The target is a putative bacterial transcriptional regulator of the MerR family.

Target sequence: MRLSSDEYMQISDLAKALHITTRTIRLYEQMGLVEPPKRTEGGIRVYENSDIKRFKFVLKLKALGLSLQEMKELAELYTREQLPEKIMPRLIELLDSHLNNIRKRTAQLQSLEKDIAEYKQKILDYYNLSS

Starting minibinder sequence: SEEEELRAINRAIHALLVFVADLHGEDKAEKLRKIYRELKRRGASIEEMRRLLIHMFRFLTGEVEIDSFQ

Structure prediction before any mutation:
Amino acid sequence: MRLSSDEYMQISDLAKALHITTRTIRLYEQMGLVEPPKRTEGGIRVYENSDIKRFKFVLKLKALGLSLQEMKELAELYTREQLPEKIMPRLIELLDSHLNNIRKRTAQLQSLEKDIAEYKQKILDYYNLSS
Amino acid sequence: SEEEELRAINRAIHALLVFVADLHGEDKAEKLRKIYRELKRRGASIEEMRRLLIHMFRFLTGEVEIDSFQ
């Protein structure tokens, strides 16, 4: 693949484009969530517009609640196994699991809200009787 | 089974369309959605549907441009 100079940016430019810190970029690279960056002969990290797309996808997965370990698993399917067709079935399984967990927690919070409201009313009823 | 796999592929394509619309805009999502609808209308094989799924993922990760399918 040939790269044009118009496509290169440095880590600070990528961080600005993604609205994240350079530390976050380096962390995600160290964790294997994205491929290691290309480097100049002087060792400076360089990034392409394609890296913006890749990071946007990873950041979206994080926003949807995937753990770093789950994201690393997906990245390894992509980078190490080179079987991108297997990533989507696994991602859907993870999203379904997280949806089920969120639904369970929401039901638990709704039940708690009801319990708190009922107990509060019992306390108010005692106050009304004593007043 | 092949029916379960096709259902999973269809679900994955719908999920990726949401990601494409969110991250790259509705115009990009509509281009891919038109391809998806045409493949479904023609009764495309599970392998052709899988190829579309892979293309959409590669677009999201920056490996291909949106118009490079086929």
């Amino acid at each position: 693949m040939r790269l044009s100079s118009d496509e290169y940016m440095q880590i600070s430019d990528l961080a600005k484009a993604l609205h994240i810190t350079t530390r976050t970029i380096r962390l995600y690279e160290q964790m294997g969530l994205v491929e290691p960056p290309k480097r100049t002969e002087g060792g400076i990290r360089v990034y392409e517009n394609s890296d913006i797309k890749r990071f946007k996808f990873v950041l979206k997965l994080k926003a949807l609640g995937l753990s770093l370990q789950e994201m690393k698993e997906l990245a390894e399917l992509y980078t190490r196994e080179q079987l991108p067709e297997k990533i989507m079935p696994r991602l859907i399984e993870l999203l379904d699991s997280h949806l089920n967990n969120i639904r369970k927690r929401t039901a638990q919070l709704q039940s708690l809200e009801k319990d708190i409201a009922e107990y509060k009313q019992k306390i108010l009823d005692y106050y009304n009787l004593s007043s | 089974s092949e029916e379960e796999e096709l259902r999973a592929i269809n679900r994955a394509i719908h999920a990726l369309l949401v990601f494409v619309a969110d991250l790259h805009g509705e115009d990009k999502a509509e281009k891919l959605r038109k391809i998806y609808r045409e493949l479904k209308r023609r009764g495309a094989s599970i392998e052709e549907m899988r190829r579309l799924l892979i293309h959409m993922f590669r677009f999201l990760t920056g490996e291909v441009e949106i118009d490079s399918f086929q």

All structures and effects on binding described here come from a computer model, and none has been measured.

The first step puts Phe19Met + Leu60Phe into the binder, and computed binding goes down. In the starting design, Phe19 on helix 1 lies against the target's Phe57, Lys60, Leu61 and Leu64, while Leu60 on helix 3 meets the same phenylalanine. The variant cannot be placed reliably, and either mutation could have disturbed this largely hydrophobic fit.

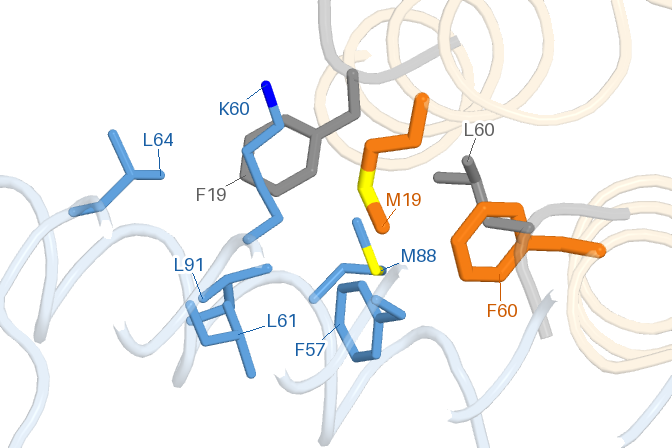
Phe19Met + Leu60Phe, with old side chains in gray, new ones in orange, and target Phe57, Lys60, Leu61, Leu64, Met88 and Leu91 in blue. These views use one predicted model apiece and draw its polar contacts as dashes; the description keeps to bonds found in a majority of the models.

With Leu60Gly alone, predicted affinity falls below that of the starting design. The model settles on no clear binding mode. Glycine removes the side chain that touches target Phe57 and also tends to loosen helices, so both packing and fold may suffer.

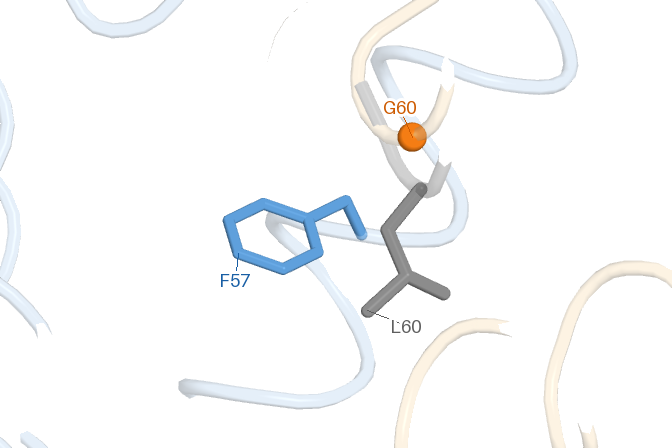
Leu60Gly beside target Phe57.

Ala15Trp + Asp22Met + Leu60Ile comes next, and computed binding goes down. Before the change, Ala15 has no consistent partner, Asp22 forms a salt bridge with target Lys60, and Leu60 touches target Phe57. Methionine cannot keep that charge pair, but with three mutations and no trustworthy pose, the cause stays open.

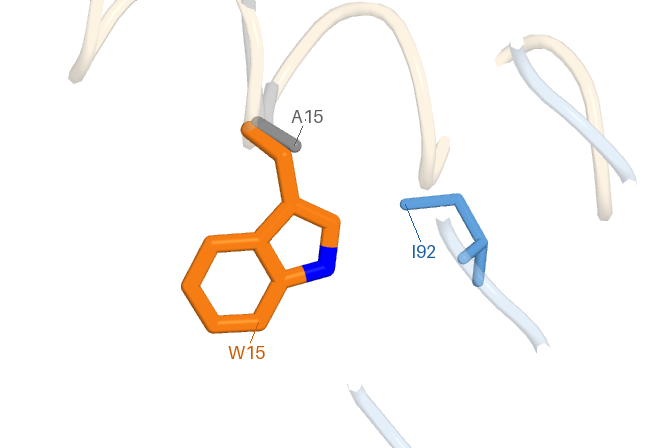
Ala15Trp near target Ile92, with the variant superimposed on the earlier design's pose.

On Leu53Ser, predicted affinity rises sharply. The leucine on helix 3 has no stable contact, whereas serine rests against target Pro84. The binder's Ala12 and Leu16 now reach that proline too, and its Arg50 meets target Leu83. A smaller side chain probably lets both helices settle closer to this patch. The variant becomes the best design so far.

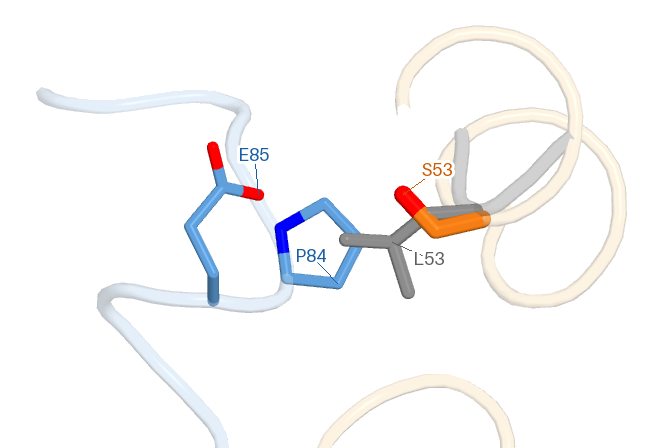
Leu53Ser near target Pro84 and Glu85, with the old binder superimposed on the new pose.

Ser53Val + Gly62His sends computed binding far down. Val53 touches target Glu85 instead of Pro84, and the binder's Ala12 and Leu16 also lose the proline. New contacts from His62 to target Tyr78 and from Ala15 to target Met88 do not compensate. The branched valine may obstruct the close approach, though the loop mutation could contribute. Ser53 stays.

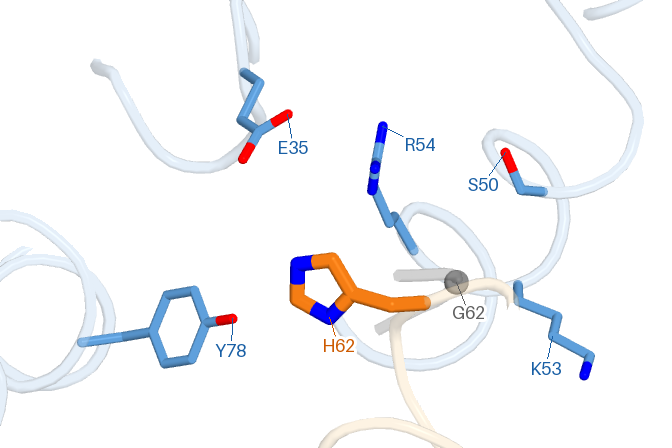
Gly62His among target Glu35, Ser50, Lys53, Arg54 and Tyr78.

For Phe19Tyr + Asp22Lys + Glu65Gln, predicted affinity falls steeply. Asp22 and Glu65 pair with target Lys60 and Lys53, respectively, and the mutations reverse one charge and neutralize the other. Tyrosine also adds a hydroxyl to a ring surrounded by mostly nonpolar target residues. Each is a plausible cost, but no dependable pose is available to distinguish them.

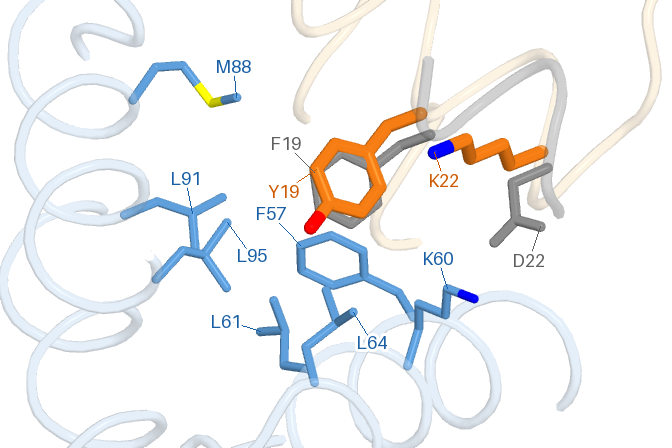
Phe19Tyr + Asp22Lys with target Phe57, Lys60, Met88 and nearby leucines.

Ile54Leu leaves computed binding about the same. Both isomers sit against target Pro84, although the binder's Leu16 loses its contact with that residue in the variant. Position 54 seems to accept either branching pattern, and the best design so far keeps isoleucine.

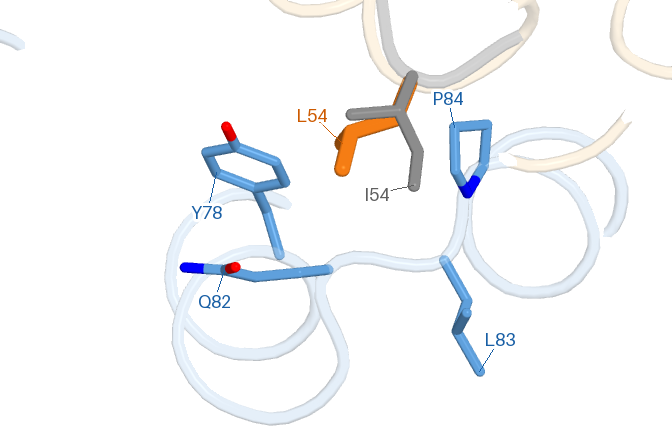
Ile54Leu beside target Tyr78, Gln82, Leu83 and Pro84.

The next step combines Leu23Glu + Ser53Leu + Glu63Leu, and predicted affinity falls a long way. A charge replaces the leucine lying against target Phe57 and Lys60, bulk returns beside target Pro84, and the side chain that hydrogen-bonds to target Tyr78 is removed. The resulting pose is uncertain. Undoing the favorable Leu53Ser mutation probably explains at least part of the loss.

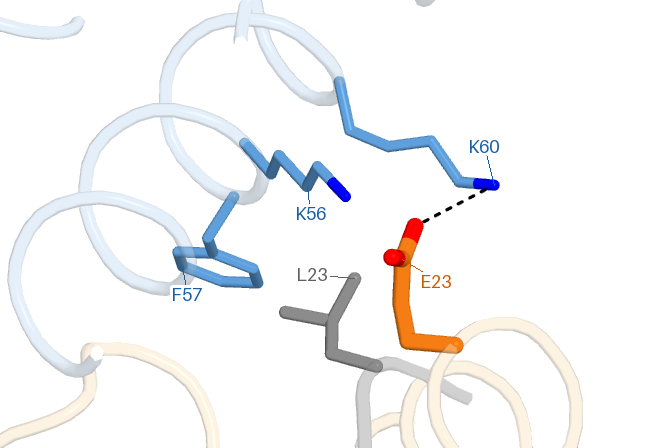
Leu23Glu next to target Lys56, Phe57 and Lys60.

Under Leu23Lys + His24Asn + Phe59Ile, computed binding goes down heavily. Leu23 normally covers target Phe57 and Lys60, while the rings of His24 and Phe59 lean on target Lys53. Losing both rings and charging position 23 may strip away useful packing, although the variant's own contacts cannot be read with confidence.

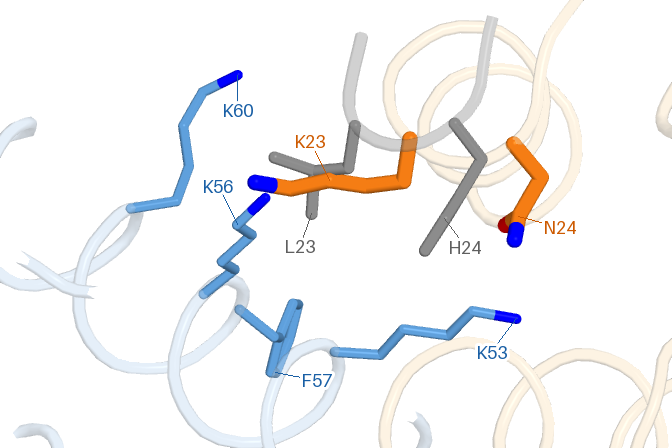
Leu23Lys + His24Asn with target Lys53, Lys56, Phe57 and Lys60.

Leu23Ala + Thr61Ile makes predicted affinity fall sharply. Ile61 extends the threonine's contact with target Phe57 to Arg54 and Tyr78. Ala23, however, no longer holds target Phe57 or Lys60, and the binder's Phe19 slips off target Lys60 and Leu61. The lost packing on helix 1 looks the likelier cause. Neither mutation is kept from this step.

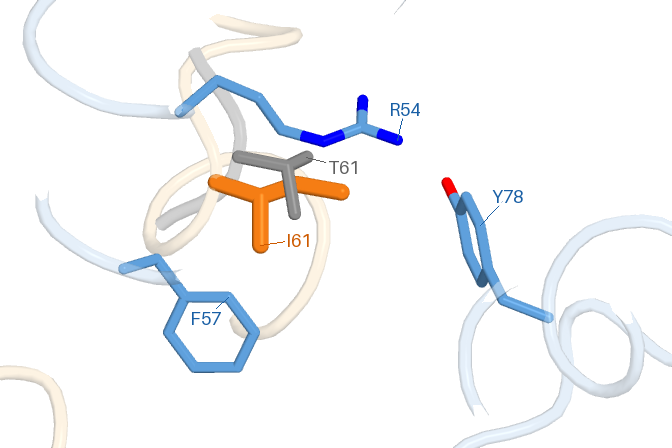
Thr61Ile among target Arg54, Phe57 and Tyr78.

With Leu16Ile + Phe59Tyr, computed binding goes up. Ile16 touches target Pro84 and Met88 just as leucine does, and Tyr59 keeps the contact with target Lys53, while the binder's Glu65 loses its salt bridge to that lysine. These contacts do not explain the gain, and neither mutation can be credited alone. Both join Ser53 in the best design so far.

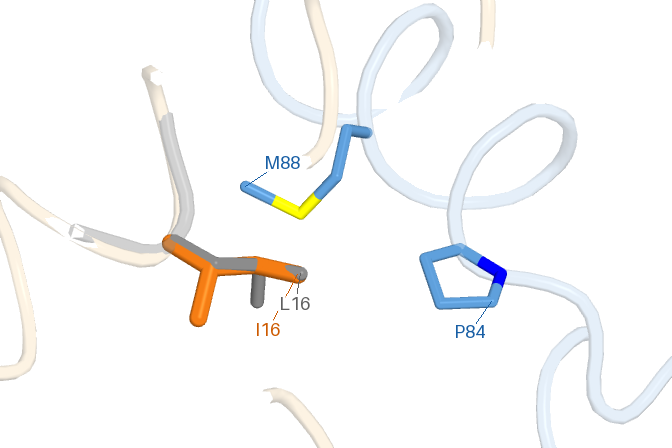
Leu16Ile beside target Pro84 and Met88.

After Arg50Asn + Gly62Asn, predicted affinity falls by a wide margin. Arg50 lies along target Leu83 and forms a salt bridge with Glu85, but the shorter, neutral asparagine only grazes them. Asn62 gains a hydrogen bond to the backbone of target Ser50 and contacts target Lys53, which the binder's Tyr59 loses. The missing arginine may matter most, though replacing a flexible glycine could also strain the loop.

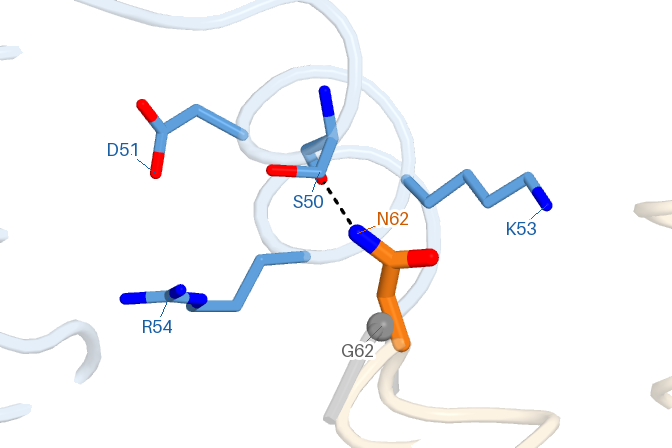
Gly62Asn near target Ser50, Asp51, Lys53 and Arg54.

When the binder carries Phe19Glu + Phe57Met, computed binding goes far down. Phe19 spans target Phe57, Lys60, Leu61, Leu64, Met88 and Leu91, whereas glutamate offers only a salt bridge to Lys60. Met57 still reaches target Tyr78, Pro84 and Ile87, and trades target Phe57 for Met88. An added charge pair appears to be poor compensation for broad aromatic packing.

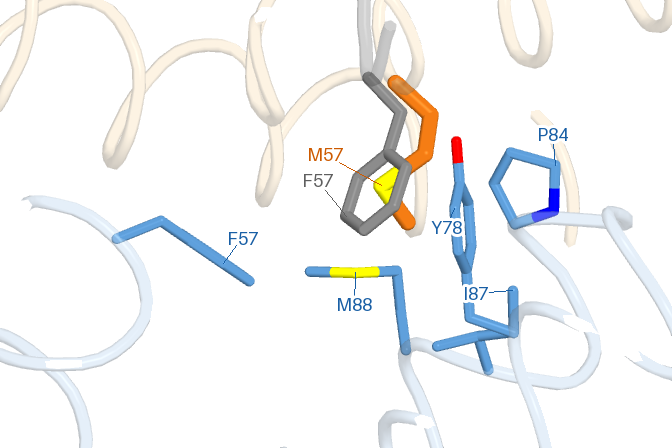
The binder's Phe57Met among target Phe57, Tyr78, Pro84, Ile87 and Met88.

Leu60Asp is tried by itself, and predicted affinity falls steeply. Aspartate remains against target Phe57, and the binder's Glu65 even recovers its salt bridge with target Lys53. The likely problem is chemical: a carboxylate pressed against a nonpolar ring gives up water without gaining a polar partner.

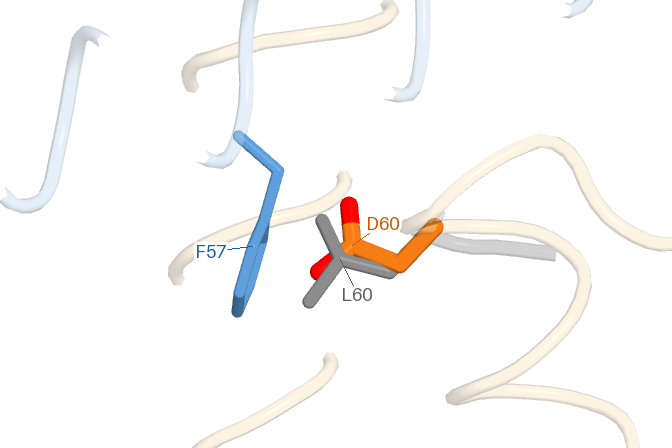
Leu60Asp next to target Phe57.

With Arg50Lys + Thr61Trp, computed binding goes down. Trp61 adds target Arg54, Ala75 and Tyr78 to the threonine's contact with target Phe57, but the binder's Ser53 and Ile54 come away from target Pro84. Lys50 keeps the positive charge yet loses target Leu83 and scarcely reaches Glu85. The large indole may shift helix 3, or lysine may be an inadequate substitute for arginine.

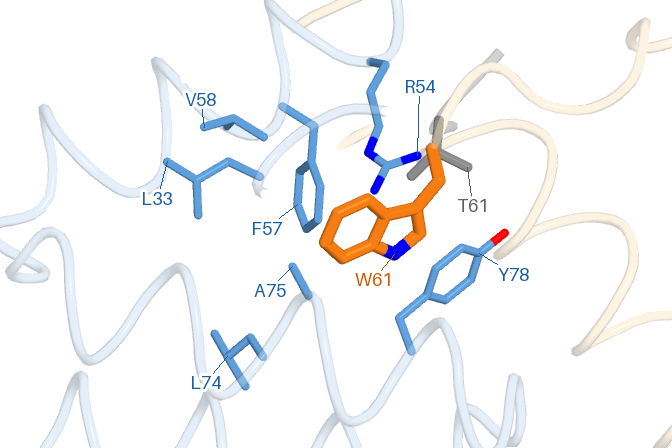
Thr61Trp with surrounding target residues, including Arg54, Phe57, Ala75 and Tyr78.

For Leu23Ile, predicted affinity is essentially unchanged. Isoleucine preserves the contacts with target Phe57 and Lys60 and adds Lys56, while the binder's Arg58 loses a hydrogen bond to target Gln82. A nonpolar side chain of this size seems sufficient here. Leu23 is retained.

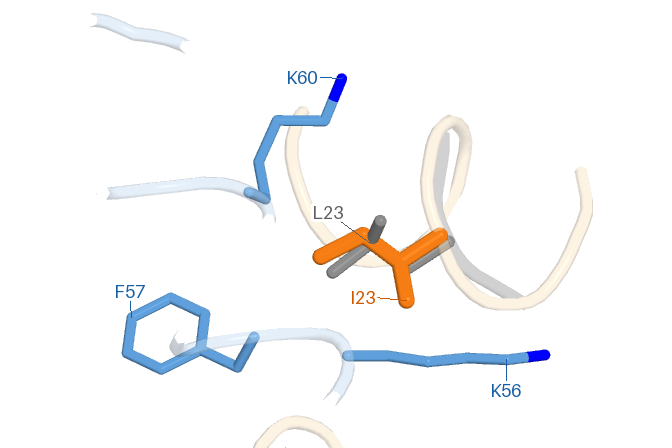
Leu23Ile beside target Lys56, Phe57 and Lys60.

Ala12Glu + Asp22Thr + Phe57Ser drives computed binding sharply down. The mutations put a charge where Ala12 meets target Pro84 and Met88, remove the acid paired with target Lys60, and take away the ring that touches target Phe57, Tyr78, Pro84 and Ile87. No convincing pose emerges, and any of the three could contribute.

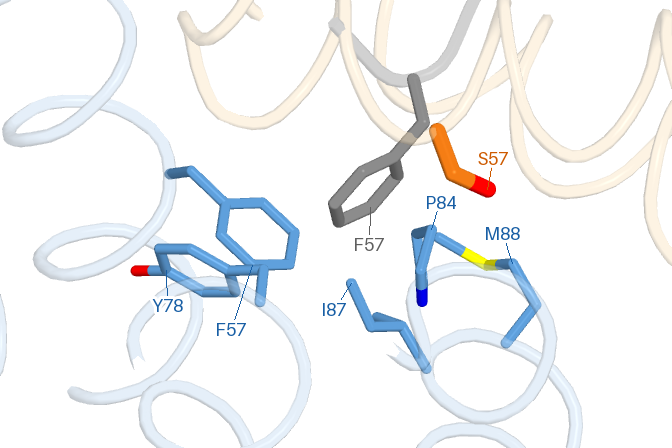
The binder's Phe57Ser with target Phe57, Tyr78, Pro84, Ile87 and Met88.

On Ala12Val + Asp22Tyr, predicted affinity falls greatly. Val12 keeps target Pro84 and Met88 and adds Glu85, but the binder's Ile9 and Ile16 lose Glu85 and Pro84, respectively, which suggests crowding. Tyr22 replaces the salt bridge to target Lys60 with a hydrogen bond and packing, and the binder's Phe19 loses that lysine. The two effects cannot be separated.

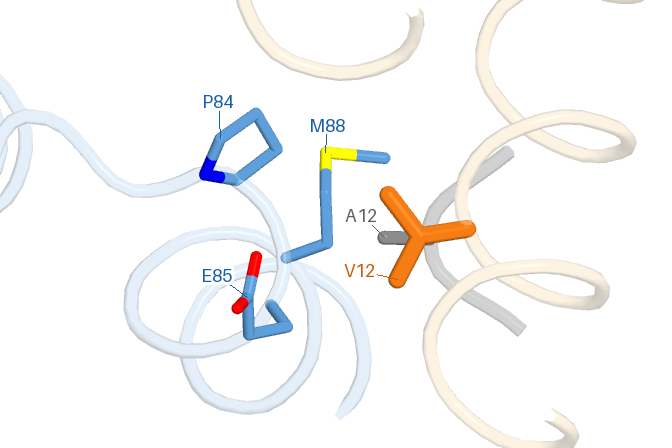
Ala12Val near target Pro84, Glu85 and Met88.

With Ser53Ala + Thr61Ile + Ser68Ala, computed binding goes up. Ala53 stays against target Pro84, so the serine hydroxyl appears dispensable. Ile61 keeps target Phe57, adds packing against Arg54 and Tyr78, and makes a hydrogen bond from its backbone to that of Arg54. Residue 68 has no lasting target contact in either form. The wider packing at 61 is a plausible contributor, and would fit Leu23Ala being the costly mutation in the earlier pairing, but no step isolates it. All three mutations are kept.

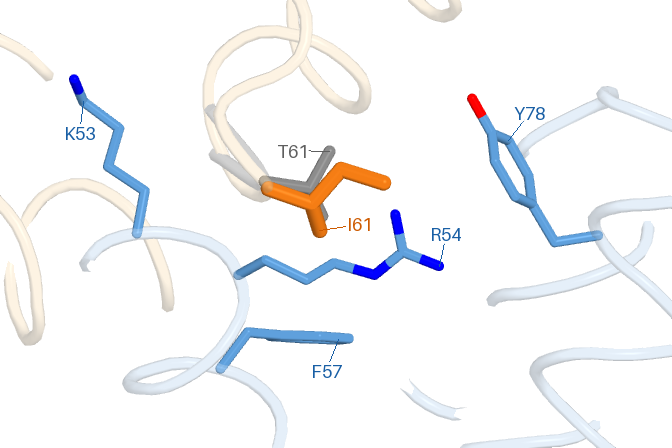
Thr61Ile with target Lys53, Arg54, Phe57 and Tyr78.

The best design overall carries Leu16Ile + Leu53Ala + Phe59Tyr + Thr61Ile + Ser68Ala. Its predicted affinity is far above that of the starting design, and its interface is modelled with confidence.

Final sequence: SEEEELRAINRAIHAILVFVADLHGEDKAEKLRKIYRELKRRGASIEEMRRLAIHMFRYLIGEVEIDAFQ

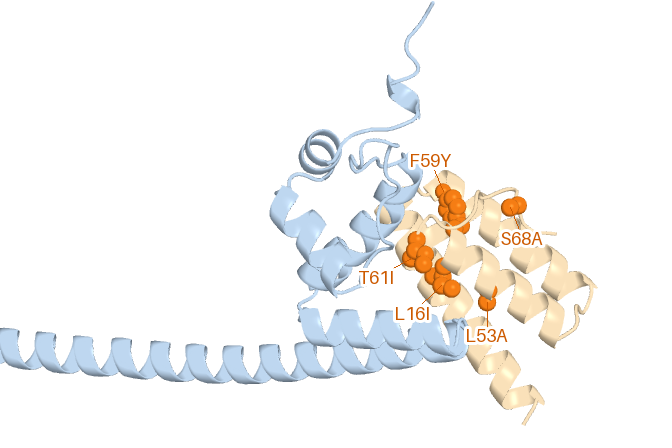
The whole final complex, with the target in pale blue, the binder in pale orange and side chains that differ from the start as orange spheres.

The predictions favor a binder whose helices 1 and 3 cover the target's hydrophobic surface around Phe57, Tyr78, Pro84 and Met88. On the binder, that means phenylalanines at 19 and 57, with medium-sized aliphatic side chains at 16, 23, 54, 60 and 61. Leucine and isoleucine do about equally well at 23 and 54. The clearest preference is for a small residue at 53, serine or alanine, facing target Pro84. Alanine at 12 appears to suit the same close fit.

Around this core, the favored design pairs Asp22 with target Lys60, Arg50 with target Glu85, and Glu63 with target Arg54 and Tyr78, and rests His24 and Tyr59 on target Lys53. The predictions disfavor leucine at binder position 53 and glycine or aspartate at 60. With less certainty, because the mutations come in combinations, they also argue against charges at 12, 19 or 23, short side chains at 23 or 57, tryptophan at 61, and giving up the salt bridges at 22 and 50.